Side-chain changes in a minibinder against a nitrite reductase small subunit

The target was the small subunit of a nitrite reductase from Halomonadaceae.

Target sequence: MTATALKKDMNMADSPNSEAFENHASENNTAWQKVCTKADLVEYSGVAAWLETADGPAQVAIFYLPGGQQKQGDKLYALDHHDPFSNANVIARGIVGDLKGAPVVASPIYKQHFRLEDGQCLEDESVKLRTWKIEFKGDEVWVEGKPH

The site was a patch of beta strands and their adjoining loops, and the starting design was a 73-residue minibinder built from helices and strands.

Starting sequence: QDYYLELMKEGLPENPSDLTLIMYAQIAALYPEVDEEIKKIVFDAAKKRGFTYEPYYDEELKGNYYRVKIKKN

Co-folded model of the target and the binder:
């Protein structure tokens, strides 16, 4: 659960803590949305967040790969948290790595590898995870609801 | 069987990127079949770069996993 939004980060309520209601109305949303803050991210690992997308709500896996000392090239990736091979929302918990020069995540269940940049499964060309545009705005992490 | 076990038998590449090293360290931590000498080489290299690993148990996946605890010094 705490994983629904973020990995047990105490720094925040679980579902949008604003209590009146947690998911705000918008079901077919293409707009940029704040999904978390930089403090919520875990370096070289994934966290899960809720996103209102053009196709309704989804869980997205967000990966943060720091650019080293220079900080240039800090990379954020947003992929579908749903693993189509295991039919489970687990992608954020996968092993992040590098295969053939590309950053990838391996599902923790059956270990298929997905390229972080475009979601392409390396073991099955017919399978591709949805990805979303993601960026920092100051200390905030924003994701566009339109998948790519 | 496991592509990762074959990969680990060949050992850590020379001058690995941080991402490659982190991947190898996670594999070494999760797979008890990896040779202990290879694990030591990988963990020593990760520690030298300032990475440490915090194990945790994931209640939903019912398994042991790792979280990178710290980045470079």

The target's I95 to L99 strand ran through the site, with Y44, R93, P108 and H113 around it. All structures were predicted, and each outcome came from comparing computed interface scores, not from measurement. Every design was made from, and compared with, the best one so far, called the parent.

1. Q26->A shortened a glutamine on the binder's second helix that lay against target I95. The design scored level with the parent, and the change was not kept. Alanine still reached I95 in a shifted pose, which suggested that this contact did not need the long polar side chain.

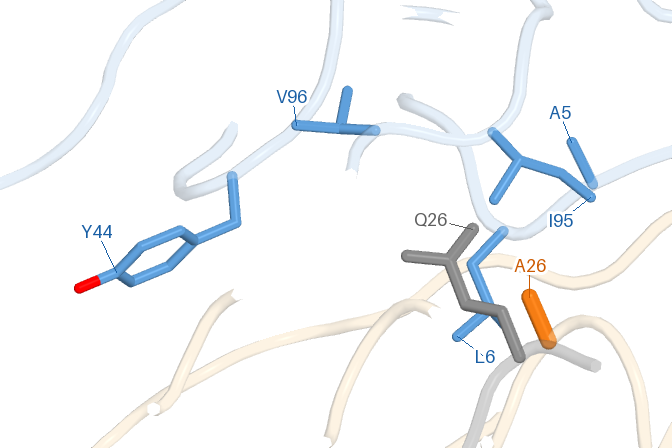
Q26->A near target Y44, I95 and V96, with the old side chain in gray, the new one in orange and target residues in blue. Throughout, dashed lines are the polar contacts of just the one model drawn; the description keeps to bonds found in a majority of the models.

2. Y65->F removed the hydroxyl from a tyrosine on the binder's second strand that grazed target R93 and P108. The score was essentially unchanged, so the parent stayed. Phenylalanine made only a faint contact with R93, and the hydroxyl appeared to contribute little in this pose.

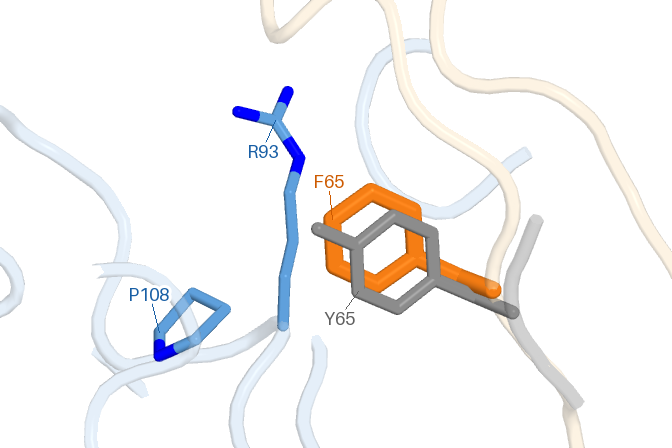
Y65->F beside target R93 and P108.

3. L19->A/F51->Y altered a second-helix leucine that rested on target V96, G97, D98 and P103, along with a first-strand phenylalanine that brushed target Y44. The pair scored below the parent and was dropped. The binder could no longer be placed reliably on the target. Losing the leucine's cover of the target strand was a plausible cause, although the two changes were not separated.

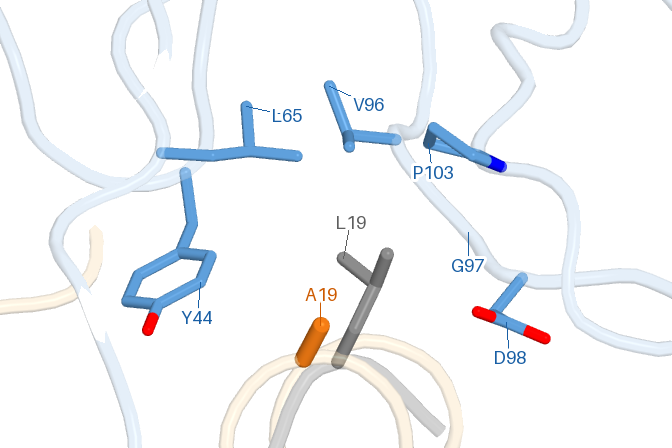
L19->A among target Y44, V96, G97, D98 and P103.

4. L19->M changed only that leucine, which faced target V96 to D98 and P103. This design also scored below the parent, again without a dependable pose. Methionine is hydrophobic and similar in size, but unbranched and more flexible. Together with the previous design, this hinted that the position depended on leucine's shape.

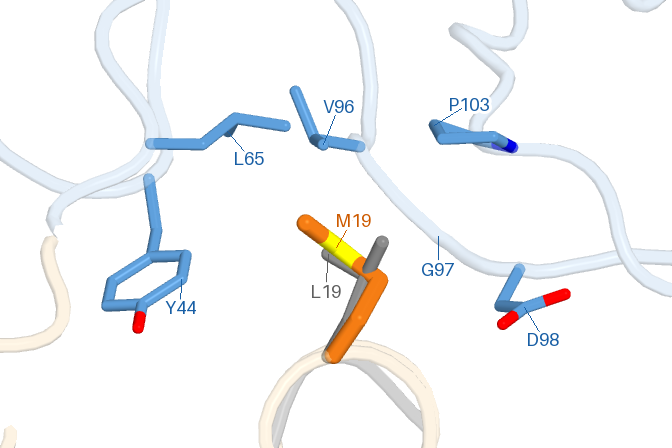
L19->M with target V96, G97, D98 and P103.

5. L7->Y/Y56->V changed one residue on the binder's first helix and one on its first strand, neither in consistent contact with the target. The design scored above the parent and replaced it. The pose moved, and the new Y7 lay against target L99 and hydrogen bonded to the backbone of K100, while binder V56 stayed off the interface. Binder Y4 traded its hydrogen bond to target H113 for one to the I95 backbone and settled against I95 and A106. Binder L19 left target P103, and binder M23 left target L99. The tyrosine's ring and hydroxyl offered the more direct explanation, but neither change was tested alone.

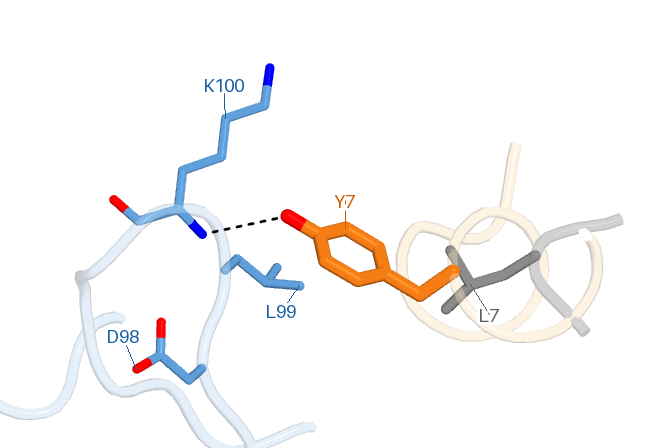
L7->Y alongside target D98, L99 and K100.

6. R67->W replaced a second-strand arginine that leaned on target V42. It scored about even with the parent and was not carried forward. Tryptophan met the same valine in a shifted pose, where binder E60 gained a salt bridge to target R93 and binder L61 lost target V90. The gain and loss may have offset each other.

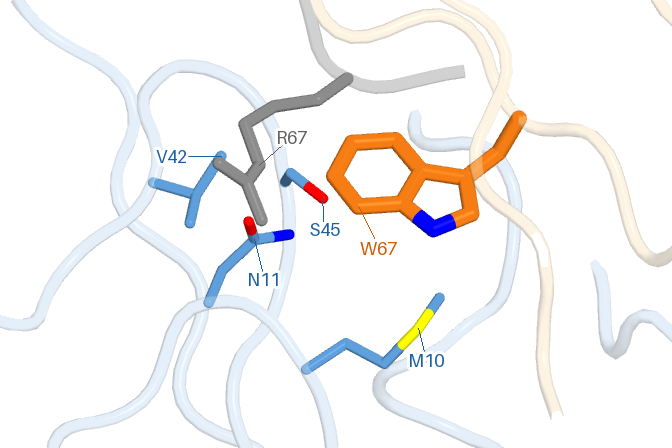
R67->W near target V42 and S45, with the old binder laid onto the new pose.

7. L61->R put a positive charge in a binder loop, where leucine had nestled among target V90, R93, P108 and I109. The score fell far below the parent's. Arginine kept only the R93 contact, and as the pose shifted, binder D18 and L19 lost target Y44 and V96, respectively. A largely nonpolar niche bordered by another arginine was probably a poor place for a cation.

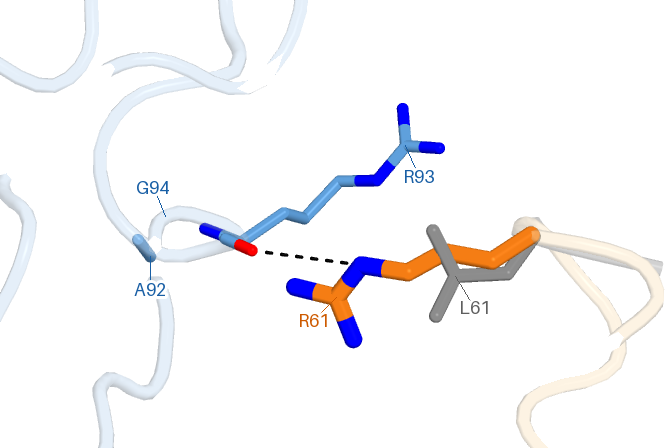
L61->R by target A92, R93 and G94, with the old binder superposed on the new pose.

8. Q26->A was tried again, now on the parent carrying L7->Y/Y56->V, where the glutamine still touched target I95. This time it scored above the parent and was kept. Alanine held the same contact, so the contacts did not explain the gain. A small, helix-favoring side chain may have fitted better once binder Y4 also lay against I95. The effect of the same change evidently depended on the design it was made in.

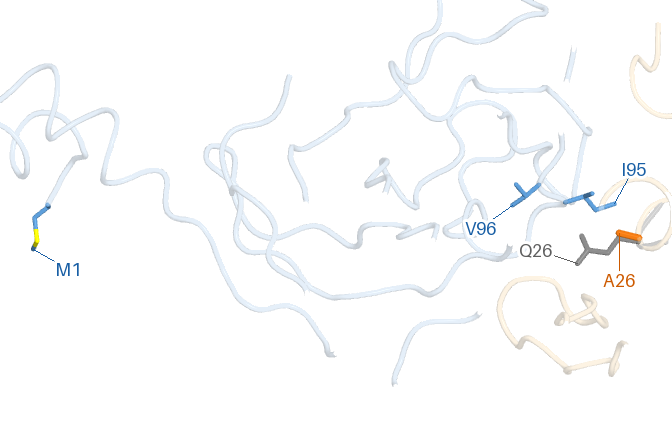
Q26->A with target M1, I95 and V96.

9. Y4->N replaced a first-helix tyrosine that contacted target I95, G97, L99, V104, A106 and H113 and hydrogen bonded to the backbone of I95 and G97. The design scored below the parent. Asparagine made just a hydrogen bond to H113. Binder Y3 moved from target L99, H113 and L122 to K111 and Q112, and binder Y7 picked up target H113. The short amide presumably could neither cover the nonpolar surface nor reach the strand backbone.

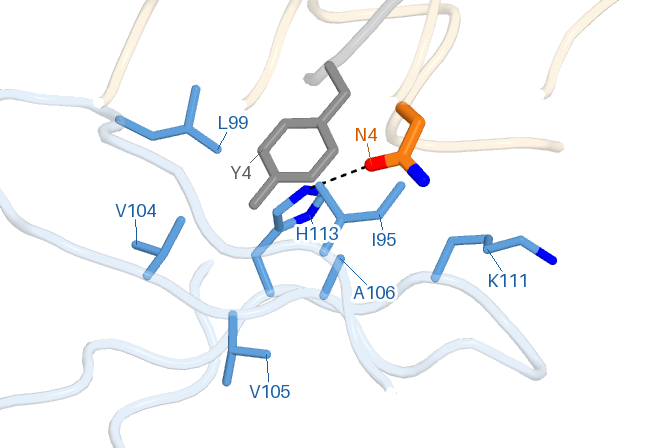
Y4->N surrounded by target I95, L99, V104, A106 and H113.

10. Y3->E changed the neighboring binder tyrosine, which lay across target L99, H113, L122 and E123. The result was a score below the parent's. Glutamate retained only L99. It lacked the ring's broad packing face, and its charge may also have been unwelcome near target E123.

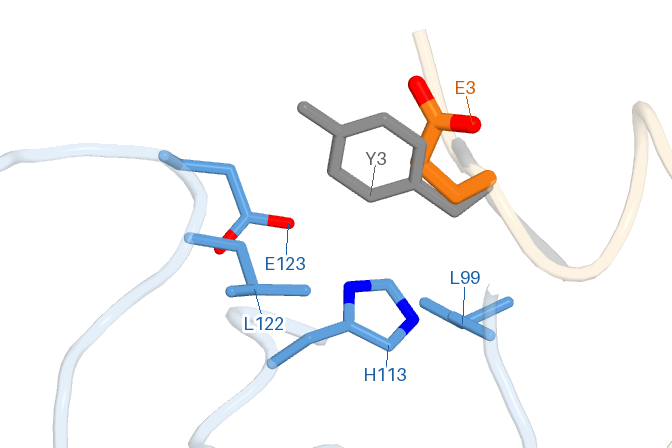
Y3->E facing target L99, H113, L122 and E123.

11. L30->A/E60->Y combined changes in the binder's second helix and a loop. The leucine had touched target I95, while the glutamate had lain along target A88, N89 and V90 with a hydrogen bond to the N89 backbone. This design scored far below the parent. Alanine hardly reached I95, and tyrosine kept A88 and V90 but lost N89 and its hydrogen bond. Either loss, or both, could have been responsible.

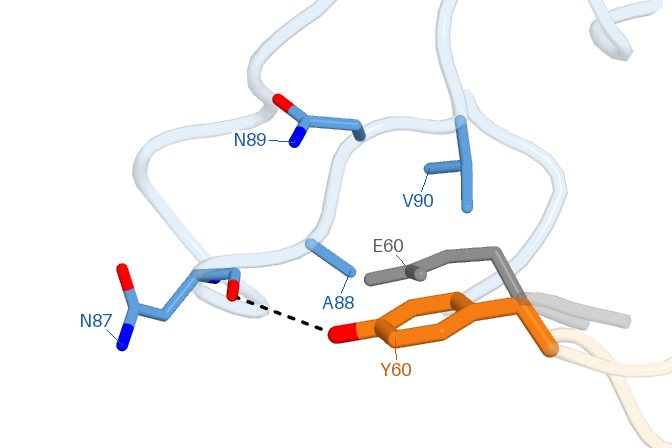
E60->Y along target N87, A88, N89 and V90.

12. Y3->R put a positive side chain in place of the ring that covered target L99, H113, L122 and E123. It scored below the parent. Arginine nevertheless kept all those partners, adding a salt bridge to E123 and a hydrogen bond to the L122 backbone. Binder L19 gained target L65 and P103, but binder Y7 lost its hydrogen bond to target K100. The new polar contacts, which compete with water, apparently did not make up for that bond and the aromatic ring.

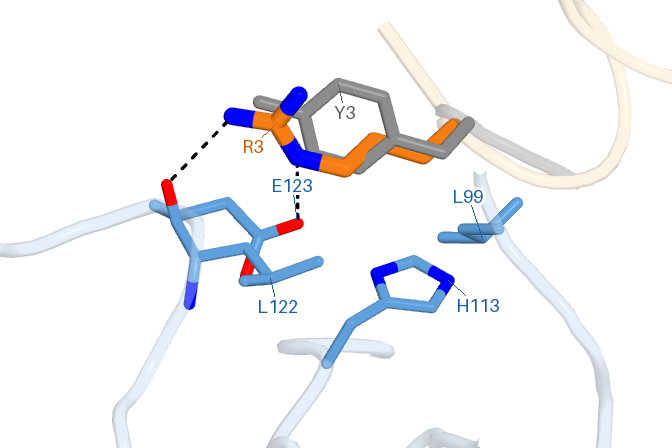
Y3->R among target L99, H113, L122 and E123.

13. Y31->W enlarged a binder loop residue, just past the second helix, that rested against target K111. The design came in far below the parent. Tryptophan touched both K111 and I95, but binder E60 lost target A88 and N89, including the backbone hydrogen bond. The bulkier ring may have disturbed how the rest of the binder sat.

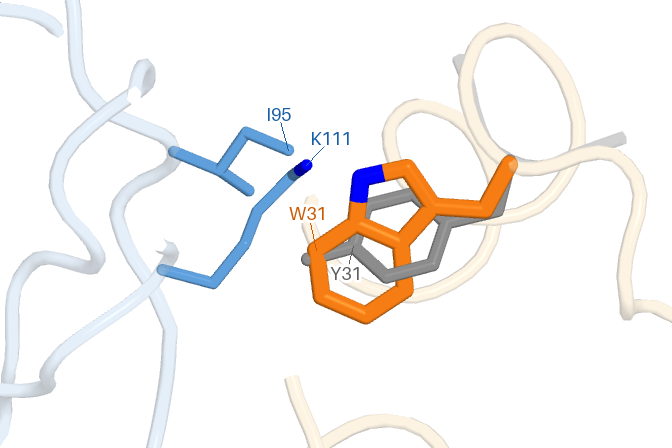
Y31->W next to target I95 and K111.

14. Y31->F took only the hydroxyl from the same tyrosine beside target K111. It too scored far below the parent. Phenylalanine merely skimmed I95 and K111, and binder A26 lost its contact with target I95. Since both aromatic replacements fared badly, tyrosine's particular size and polar tip seemed to matter, although no hydrogen bond from it to the target was seen.

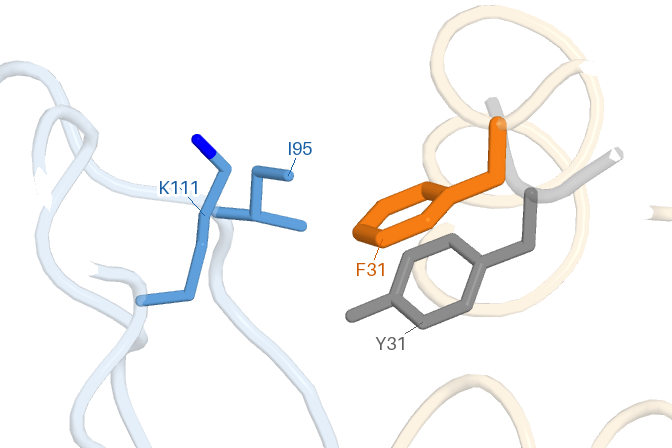
Y31->F with target I95 and K111.

15. D18->L swapped a second-helix aspartate that touched target Y44 for a nonpolar residue. The score dropped below the parent's. Leucine still met Y44, but neighboring binder L19 lost target V96. The added hydrophobicity brought no new partner and may have unsettled that neighbor.

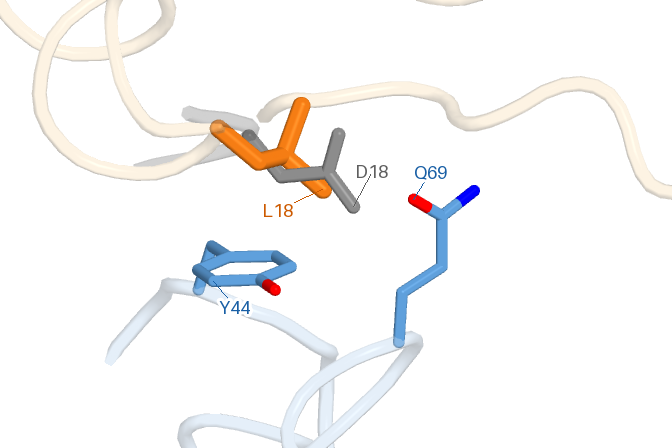
D18->L near target Y44 and Q69.

16. Y3->Q placed a neutral amide where tyrosine had spanned target L99, H113, L122 and E123. This scored far below the parent. Glutamine found no lasting contact, and the pose shifted. Binder Y4 lost its hydrogen bonds to the target I95 and G97 backbone and bonded to H113 instead, while binder L19 and M23 regained target P103 and L99, as in the starting design. With acidic, basic and neutral replacements all scoring lower, the ring at position 3 probably helped seat the first helix.

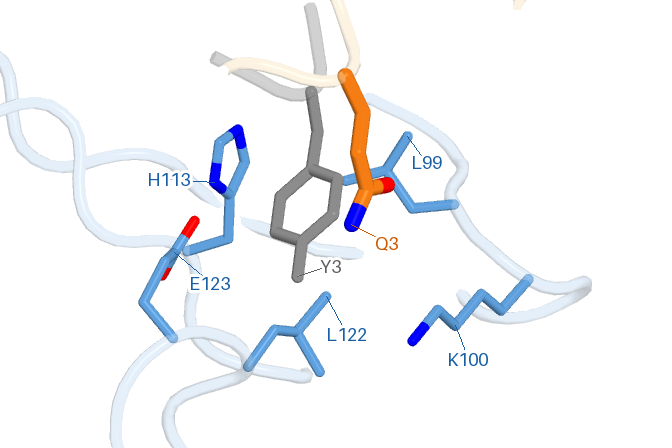
Y3->Q with target L99, K100, H113, L122 and E123.

17. P55->V replaced a first-strand proline that had no regular contact with the target. The design scored above the parent and became the new one. Valine also stayed off the target, and binder E60 lost target A88 and V90, so the contacts did not account for the gain. Valine favors strands and restores a backbone NH, which may have steadied the binder's own sheet.

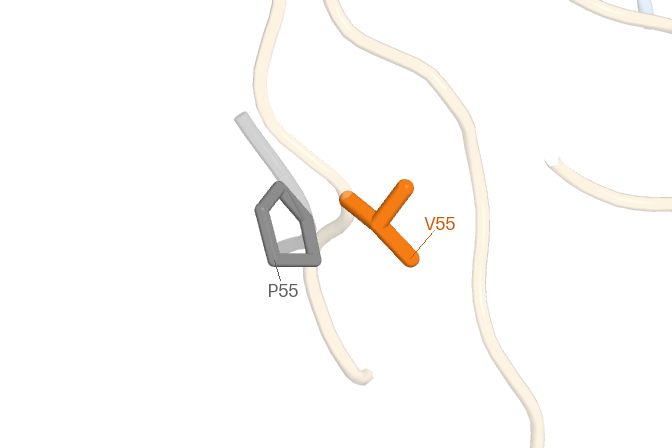
P55->V, with no target residue close enough to be drawn.

18. D2->Y changed an aspartate near the binder's N terminus that lightly brushed target K111 and H113. It scored far below the parent and was discarded. Tyrosine made no stable contact. Binder Y4 lost its hydrogen bonds to the target I95 and G97 backbone and picked up K111, while binder L19 and M23 returned to target P103 and L99. Aspartate often stabilizes the start of a helix, so its removal may have unseated the first helix.

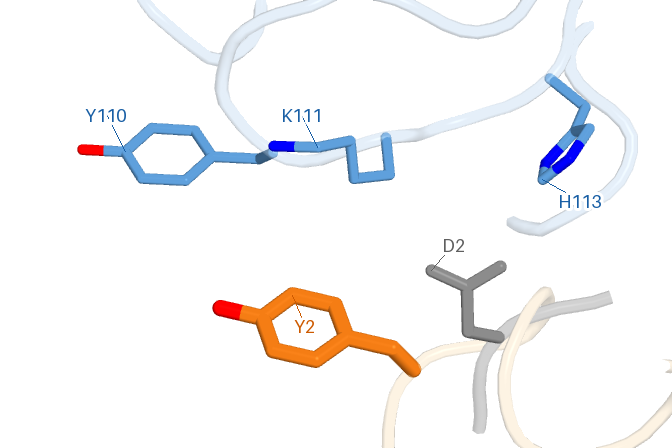
D2->Y near target Y110, K111 and H113.

The best design overall was design 17, which carried L7->Y/Q26->A/P55->V/Y56->V. It scored far above the starting design, and its interface was predicted with confidence.

Final sequence: QDYYLEYMKEGLPENPSDLTLIMYAAIAALYPEVDEEIKKIVFDAAKKRGFTYEVVYDEELKGNYYRVKIKKN

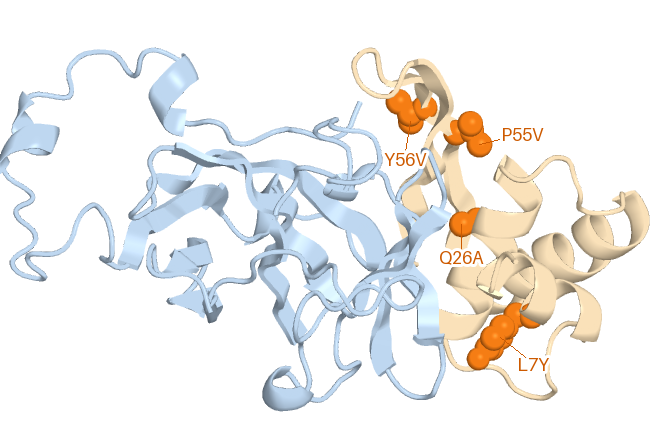
The final complex, with the target in pale blue, the binder in pale orange and side chains that differ from the start as orange spheres.

Against this target, the predictions favored a cluster of tyrosines on the binder's first helix. Y3 covered target L99, H113, L122 and E123, Y4 lay on nonpolar strand residues and bonded to the target backbone at I95 and G97, and Y7 reached target L99 and the K100 backbone. On the second helix, they favored leucine at 19 over target V96 to D98, and a small alanine at 26 against target I95, which binder L30 also touched. In the loops, they preferred tyrosine at 31 beside target I95 and K111, and leucine at 61 against target V90, P108 and I109. Binder I22 on target Y44 and the salt bridge from binder D58 to target R93 were present at both start and finish, but were never varied. Away from the interface, valine was preferred to proline at 55.

The predictions disfavored replacing the rings at binder positions 3 and 4 with polar or charged side chains, even when that added a salt bridge. They also went against a positive charge at 61, seemingly conservative swaps at 19 and 31, and larger, more hydrophobic residues in place of the aspartates at 2 and 18.